The surface that this nanobody covered on the DUF2493 domain-containing protein consisted mainly of a helix, bearing both hydrophobic and charged side chains, and a strand near the end of the chain.

Target sequence: MKLIVAGGRDFVNTQVMITVLMDLVEKGKIDPNPELVCGMARGADMLAYSLWANNKMPIHNFPANWDKYGKSAGYRRNQEMGEFADAAVCFWDGKSKGTKHMIDIMNRLNKPVYVVRY

Starting nanobody: QLQLVESGGGLVQAGGSLRLSCTASGFTSAMGWFRQGPGKEREFVASILVRRGKTYYADSVKGRFTISRDNAKNTLYLQMNSLKSEDTAVYYCAALHLVEDEPNIILVYWGKGTRVTVSS

This is the structural model for those sequences.
């Protein structure tokens, strides 16, 4: 299973992330050993990256091409991630436009998305 | 809104034991304990998944702390044995609530904390 783990740039609580992921695995909502789909942003993206890297689990990186696409690079990256991944877990403060965009993409693609409101 | 009420904190000598409780006012899918020592960031202690009772522990507390839950009372427990001065912290109860919808929403709730002081 290819899983997006993304969210706000101010999300720093790694242990909430771990608890959420473990709860979803136990409920059979995500696979026990998912491959990370990472947008490489600060906050939730890099927390997830560190978690997967520390556990030597597969990571698929999707950096935004700011040089080529400017301000729209993050949104283009999110679309690519949504098309590649099977599901998403998004840590959302209720305000972040980038995180909302990722959630909306997954909904439009009829793919599972779990929104953690923090 | 879900409310979490911790109790059982206090002063205890090193090597001693203490039992924390947290009562939830409604349904939860996972619960856990976090702690924050002076000048430190909040760190994970232990968690339990409500349906199957699977437990997880931070390495620093394995073998000394036991998390458990009474599902009938919606009450989470943390039995702390062989306490060390580094266990001194405010201990927070946390709970997850999954609302399956479009999109699925996971709400995170925190208690106000209970203080544990371990003296030497």
């Amino acid at each position: 299973m290819k899983l997006i783990v993304a969210g706000g740039r101010d999300f720093v609580n790694t242990q909430v992330m771990i608890t959420v992921l473990m709860d979803l695995v136990e409920k059979g909502k995500i696979d026990p050993n998912p491959e990370l789909v990472c947008g490489m942003a600060r906050g939730a993206d890099m927390l997830a990256y560190s978690l997967w890297a520390n556990n030597k689990m597969p990571i698929h990186n999707f950096p935004a091409n700011w040089d080529k696409y400017g301000k729209s690079a993050g949104y283009r990256r999110n679309q690519e991630m949504g098309e590649f991944a099977d599901a998403a877990v998004c840590f959302w403060d209720g305000k972040s436009k980038g995180t909302k965009h990722m959630i909306d993409i997954m909904n439009r693609l009829n793919k599972p998305v779990y929104v953690v409101r923090y | 809104q879900l409310q979490l009420v911790e109790s059982g904190g206090g002063l205890v000598q090193a090597g001693g034991s203490l039992r924390l409780s947290c009562t939830a006012s409604g349904f939860t899918s996972a619960m856990g304990w976090f702690r924050q020592g002076p000048g430190k960031e909040r760190e994970f202690v232990a968690s339990i998944l409500v349906r199957r009772g699977k437990t997880y522990y931070a390495d620093s507390v394995k073998g000394r702390f036991t998390i458990s839950r009474d599902n009938a009372k919606n009450t989470l427990y943390l039995q702390m044995n062989s306490l060390k001065s580094e266990d001194t912290a405010v201990y927070y109860c946390a709970a997850l609530h999954l609302v399956e919808d479009e999109p699925n929403i996971i709400l995170v709730y925190w208690g106000k904390g209970t203080r544990v002081t371990v003296s030497s």

Every structure and outcome here was computed by prediction, and none was measured in an assay. Residues are numbered sequentially along each chain, not by an antibody scheme.

On the target, the helical part of the site ran from Gln15 to Lys27 and the strand from Val113 to Arg117. Each variant was built on and compared with the working design, meaning the best one up to that point, initially the starting nanobody.

The first variant changed the binder's Ser29 to Arg and Arg52 to Leu. Ser29 had hydrogen-bonded to target Asp23 and Lys27, while Arg52 had rested against target Glu26 in a salt bridge. This variant was predicted to bind less tightly than the working design and was dropped. It could not be placed reliably on the target, so its contacts were unknown. Losing either polar interaction might have mattered, but the two mutations could not be judged apart.

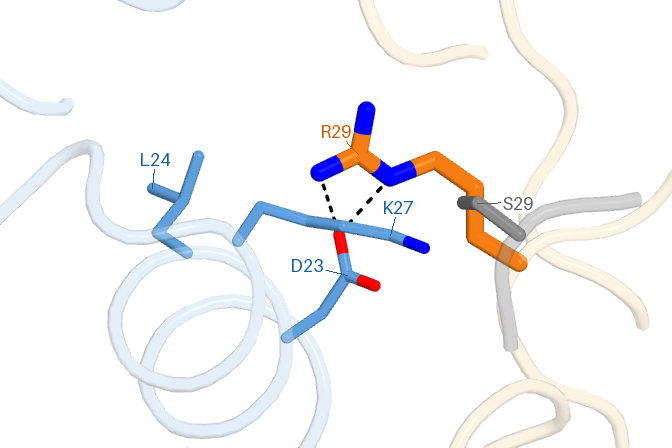
Ser29 to Arg beside target Asp23, Leu24 and Lys27, with the old side chain gray, the new one orange and the target's residues blue. These views use one predicted model apiece and draw its polar contacts as dashes; the text goes by what most predictions agree on, which may be fewer bonds.

Arg52 to Tyr replaced the same charged partner of target Glu26 with a neutral aromatic ring. Predicted binding held, and the working design kept its arginine. Tyr52 still lay against Glu26, without a salt bridge, which suggested that a positive charge was not essential here.

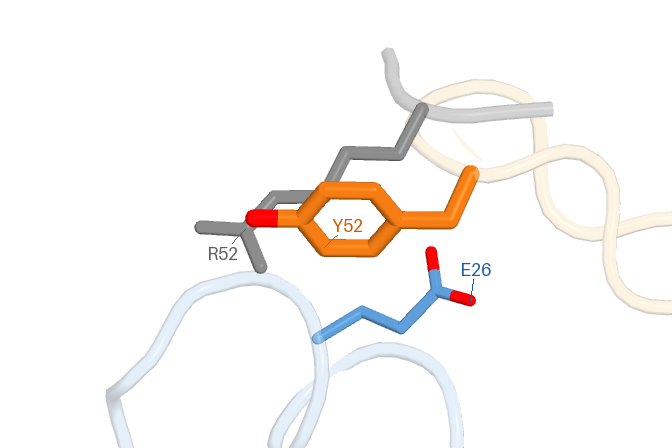
Arg52 to Tyr beside target Glu26.

Leu49 to Tyr came together with Gly53 to Asn. Leu49 had nestled against Met22, Asp23 and Glu26 of the target helix, and Gly53 had only grazed Glu26. The computed verdict on binding was a loss, and neither mutation was kept. Tyr49 touched Asp23 and Glu26 but not Met22, and Asn53 found no lasting partner. Binder Ser29 also lost its hydrogen bond to Asp23, and Arg52 its packing against Glu26. The larger ring may have displaced its neighbours, although Asn53 could have contributed.

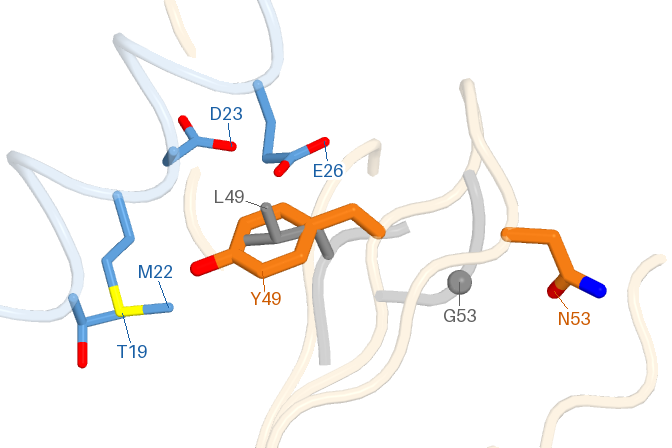
Leu49 to Tyr and Gly53 to Asn, with target Thr19, Met22, Asp23 and Glu26.

Ile105 to Thr put a smaller, polar side chain in the binder's long CDR3 loop, where isoleucine had leaned on target Val115. In a word, the prediction was neutral, and Ile105 stayed. Thr105 only brushed target Val115 and Arg117. Binder Glu100 lost its salt bridge to target Lys29, and binder Asn104 its hydrogen bonds to target Val113, so those contacts appeared dispensable.

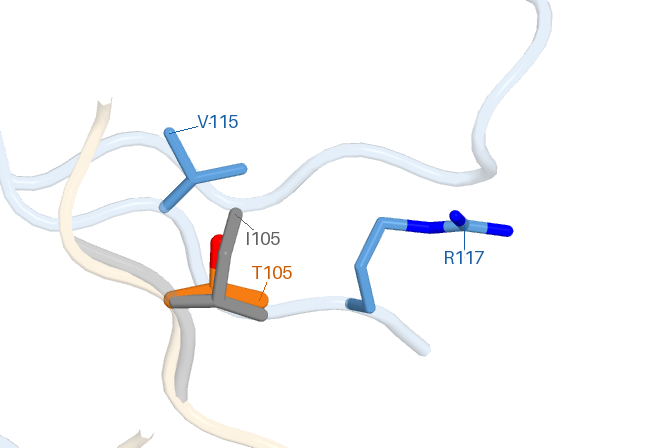
Ile105 to Thr beside target Val115 and Arg117.

The next variant combined Glu100 to Tyr with Asn104 to Arg. Glu100 had formed the salt bridge with target Lys29, while Asn104 had paired its backbone with target Val113 and Val115 and rested on Tyr114. The pair seemed to diminish predicted affinity sharply and was discarded. No trustworthy bound structure emerged. Since the salt bridge had just been lost without evident cost, arginine disturbing the strand pairing was a plausible cause, but neither mutation was tested alone.

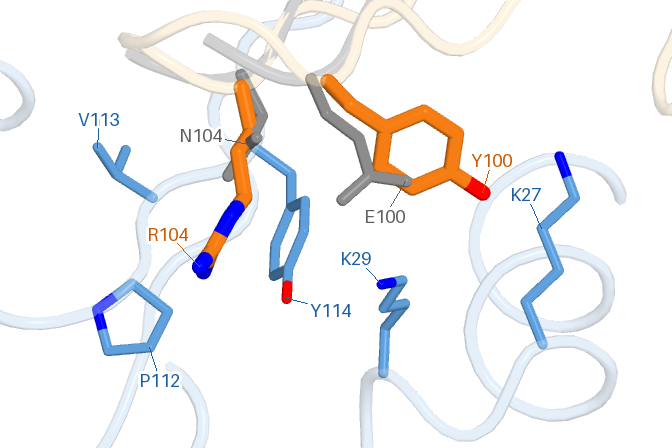
Asn104 to Arg and Glu100 to Tyr, with target Lys27, Lys29, Pro112, Val113 and Tyr114.

Ile106 to Leu moved the branch point of a side chain that touched target Val20, Leu24 and Val116, at a residue whose backbone bonded to Val115 and Arg117. The variant was expected to bind about as tightly as the working design, which stayed unchanged. Leu106 retained Leu24, Val116 and the Val115 bond, and binder Leu98 gained contact with target Lys27. That gain may have offset the missing Val20 contact and Arg117 bond.

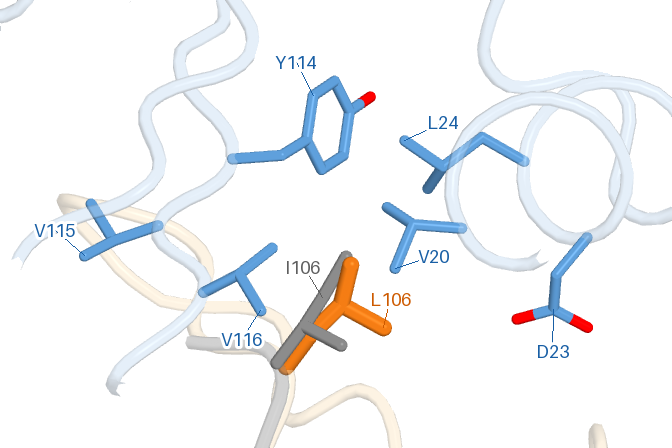
Ile106 to Leu among target Val20, Asp23, Leu24, Tyr114, Val115 and Val116.

Leu96 to Asn introduced an amide of similar size where leucine had covered Thr19, Val20 and Asp23 on the target helix. Modelled binding worsened greatly, and Leu96 was retained. The complex was too uncertain for its contacts to be read. A polar amide is costly to bury without hydrogen-bond partners, and it probably made a poor substitute for leucine against Val20.

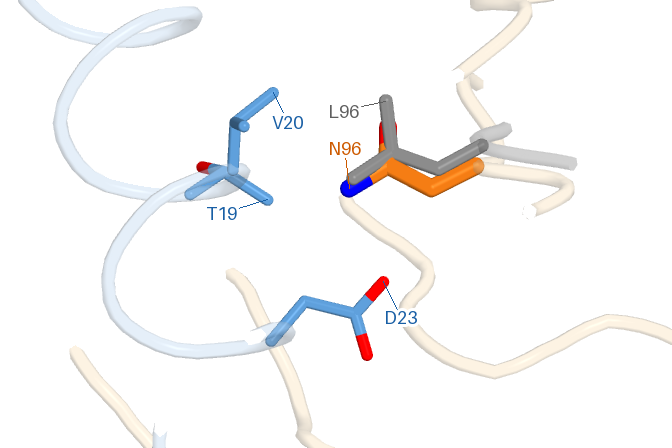
Leu96 to Asn beside target Thr19, Val20 and Asp23.

Leu49 to Ala cut the side chain that spanned target Met22, Asp23 and Glu26 down to a methyl group. The predicted binding call was a loss, so the leucine stayed. No dependable placement was obtained, but alanine was probably too short to supply the same packing against the helix.

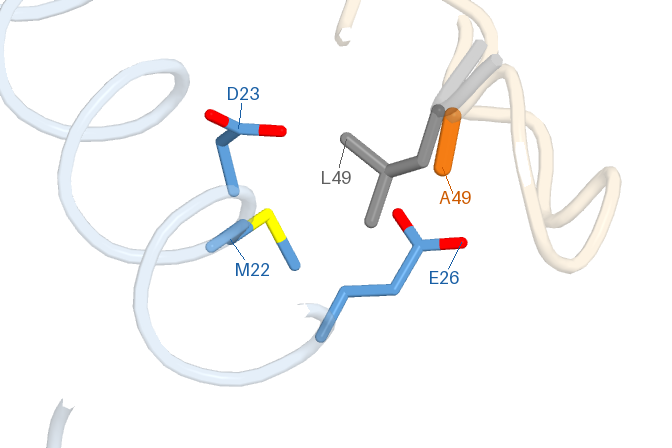
Leu49 to Ala beside target Met22, Asp23 and Glu26.

Leu49 to Phe, at that same helix patch, was paired with Pro103 to Glu. The binder's proline had lain against the target's Ile103 and Val115. Summed up briefly, the prediction was much worse, and both mutations were set aside. The binder's position again remained unresolved. The ring may have crowded the helix, the glutamate may have brought charge and flexibility to a hydrophobic contact, or both.

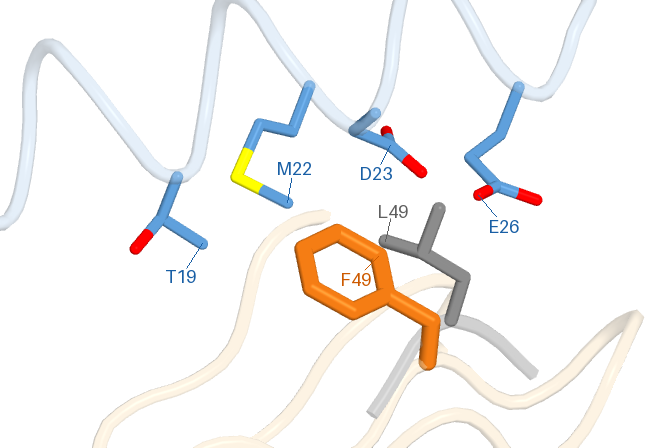
Leu49 to Phe beside target Thr19, Met22, Asp23 and Glu26.

Leu107 to Thr altered a CDR3 residue that had only skimmed target Arg117. It appeared to enhance computed affinity and entered the working design. Thr107 settled against Arg117, and binder Val108 gained a backbone hydrogen bond to that residue. Threonine favors an extended backbone, which may have helped lengthen the strand pairing. The gain came despite the loss of three binder contacts: Ser29 with target Lys27, Ala30 with target Asp23, and Glu100 with target Lys29.

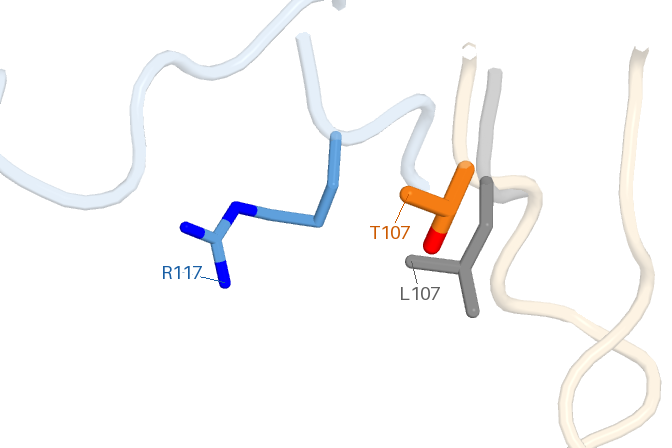
Leu107 to Thr beside target Arg117.

Arg52 to Ser shortened a side chain that, in the updated design, lay against target Glu26 without a salt bridge. This variant was predicted to bind far more tightly than the working design and replaced it. Ser52 stayed in contact with Glu26 and hydrogen-bonded to it through both backbone and side chain, although binder Arg51 lost its bond to the Glu26 backbone. A short hydroxyl donor probably allowed a closer, better-defined fit than the long, flexible arginine.

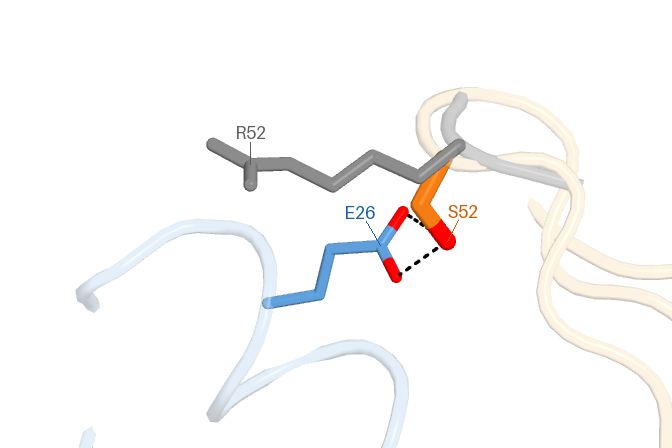
Arg52 to Ser beside target Glu26.

Leu98 to Pro changed a residue near the start of CDR3 that had made only glancing contact with target Lys27. Predicted binding improved, and the proline was carried forward. Pro98 touched Lys27 just as lightly, and binder Ile106 lost its packing against target Val116, so the contacts did not explain the gain. Proline may instead have restrained the loop in a useful shape.

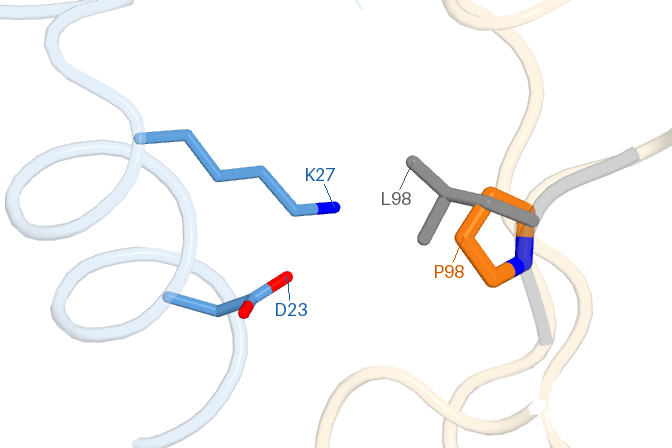
Leu98 to Pro near target Asp23 and Lys27.

Ser29 to Gly removed the side chain that still hydrogen-bonded to target Asp23. The computed call on binding was a heavy loss, and Ser29 remained. Gly29 scarcely reached Asp23 or Lys27. Binder Ala30 gained packing and a backbone hydrogen bond with Asp23, and binder Phe34 shifted from target Gln15 to Val16. The binder's Tyr56 and Leu96 also parted from target Met22 and Thr19, respectively. The missing hydroxyl, perhaps with glycine's flexibility, seemed to have unsettled the fit along the helix.

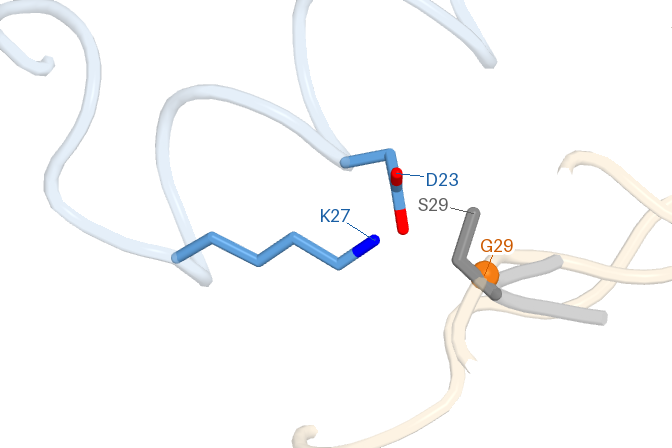
Ser29 to Gly beside target Asp23 and Lys27.

Ser52 to Tyr exchanged the small hydrogen-bond donor at target Glu26 for a bulky one. The one-word summary of the prediction was worse, and the serine was kept. Tyr52 rested on Glu26 but made no hydrogen bond to it. This agreed with tyrosine's earlier tie with arginine, as both large residues apparently lacked the close bonding available to serine.

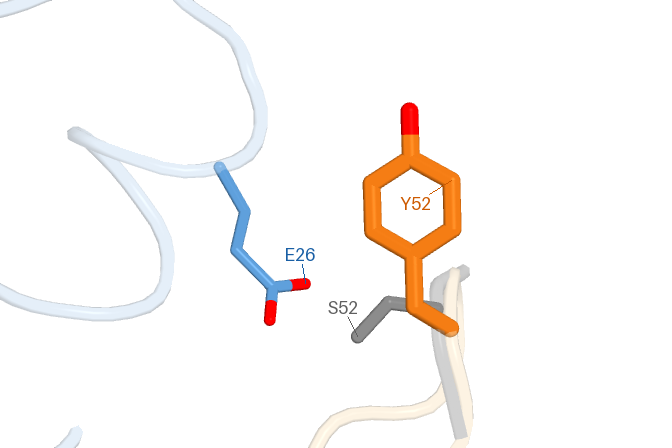
Ser52 to Tyr beside target Glu26.

Val99 to Asp and Glu102 to Asp changed two CDR3 residues, neither of which had touched the target consistently. Together they seemed to raise predicted affinity, and both joined the working design. Neither aspartate made a stable contact, leaving the gain without a direct explanation. Loop shape or the added negative charge could have played a part, and neither mutation could be credited alone.

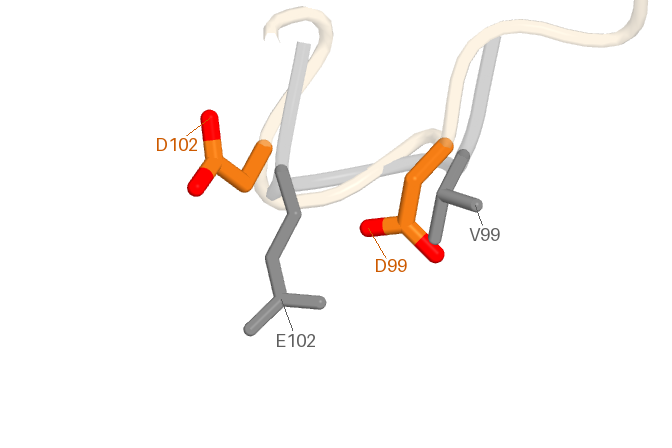
Val99 to Asp and Glu102 to Asp, with no target residue close enough to be drawn.

Ile105 to Leu reshaped a side chain that by then only brushed target Val115 and Arg117. The variant was modelled as binding about as tightly as the working design and was not adopted. Leu105 made fuller contact with Val115 to no evident benefit. Together with the threonine result, this suggested that the side chain here mattered little.

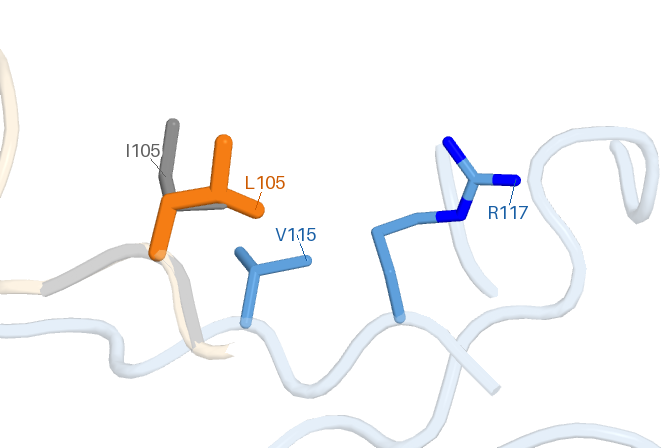
Ile105 to Leu beside target Val115 and Arg117.

The best design overall carried Arg52 to Ser, Leu98 to Pro, Val99 to Asp, Glu102 to Asp and Leu107 to Thr. It was predicted to bind far better than the starting nanobody, with a confidently modelled interface.

Final sequence: QLQLVESGGGLVQAGGSLRLSCTASGFTSAMGWFRQGPGKEREFVASILVRSGKTYYADSVKGRFTISRDNAKNTLYLQMNSLKSEDTAVYYCAALHPDEDDPNIITVYWGKGTRVTVSS

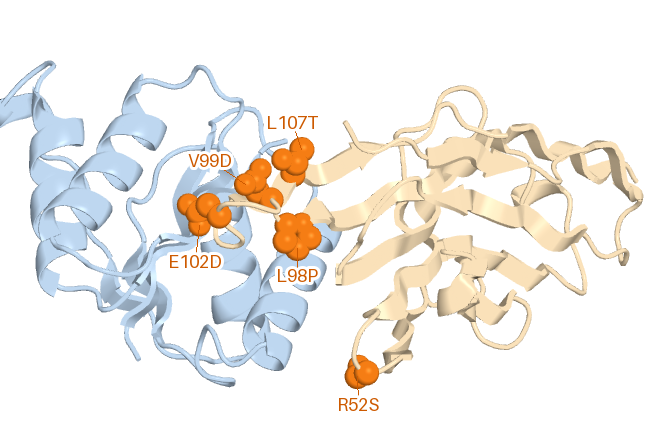
The whole final complex, with the target pale blue, the binder pale orange and the side chains that differ from the start as orange spheres.

Along the target helix, the predictions favored small hydrogen-bond donors at the acidic residues, with binder Ser29 facing Asp23 and Ser52 facing Glu26. They also favored medium-sized aliphatic packing, with binder Leu49 over Met22, Asp23 and Glu26, and Leu96 over Thr19 and Val20. Binder Phe34 and Phe44 met target Gln15, and Arg51 met target Lys27, but these three were never varied.

Along the target strand, the predictions favored backbone pairing from binder Asn104, Ile106 and Val108 to Val115 and Arg117, supported by threonine at binder position 107. Position 105 tolerated threonine or leucine, and position 106 leucine. Earlier in that loop, Pro98 and the Asp99 and Asp102 pair were preferred despite little direct contact.

The single mutations to avoid, by these predictions, were glycine at binder position 29, alanine at 49, asparagine at 96 and a bulky residue in place of Ser52. Aromatic rings at 49, arginine at 29 or 104, and glutamate at 103 also warranted caution, though each was tried only alongside a second mutation that may have shared the blame.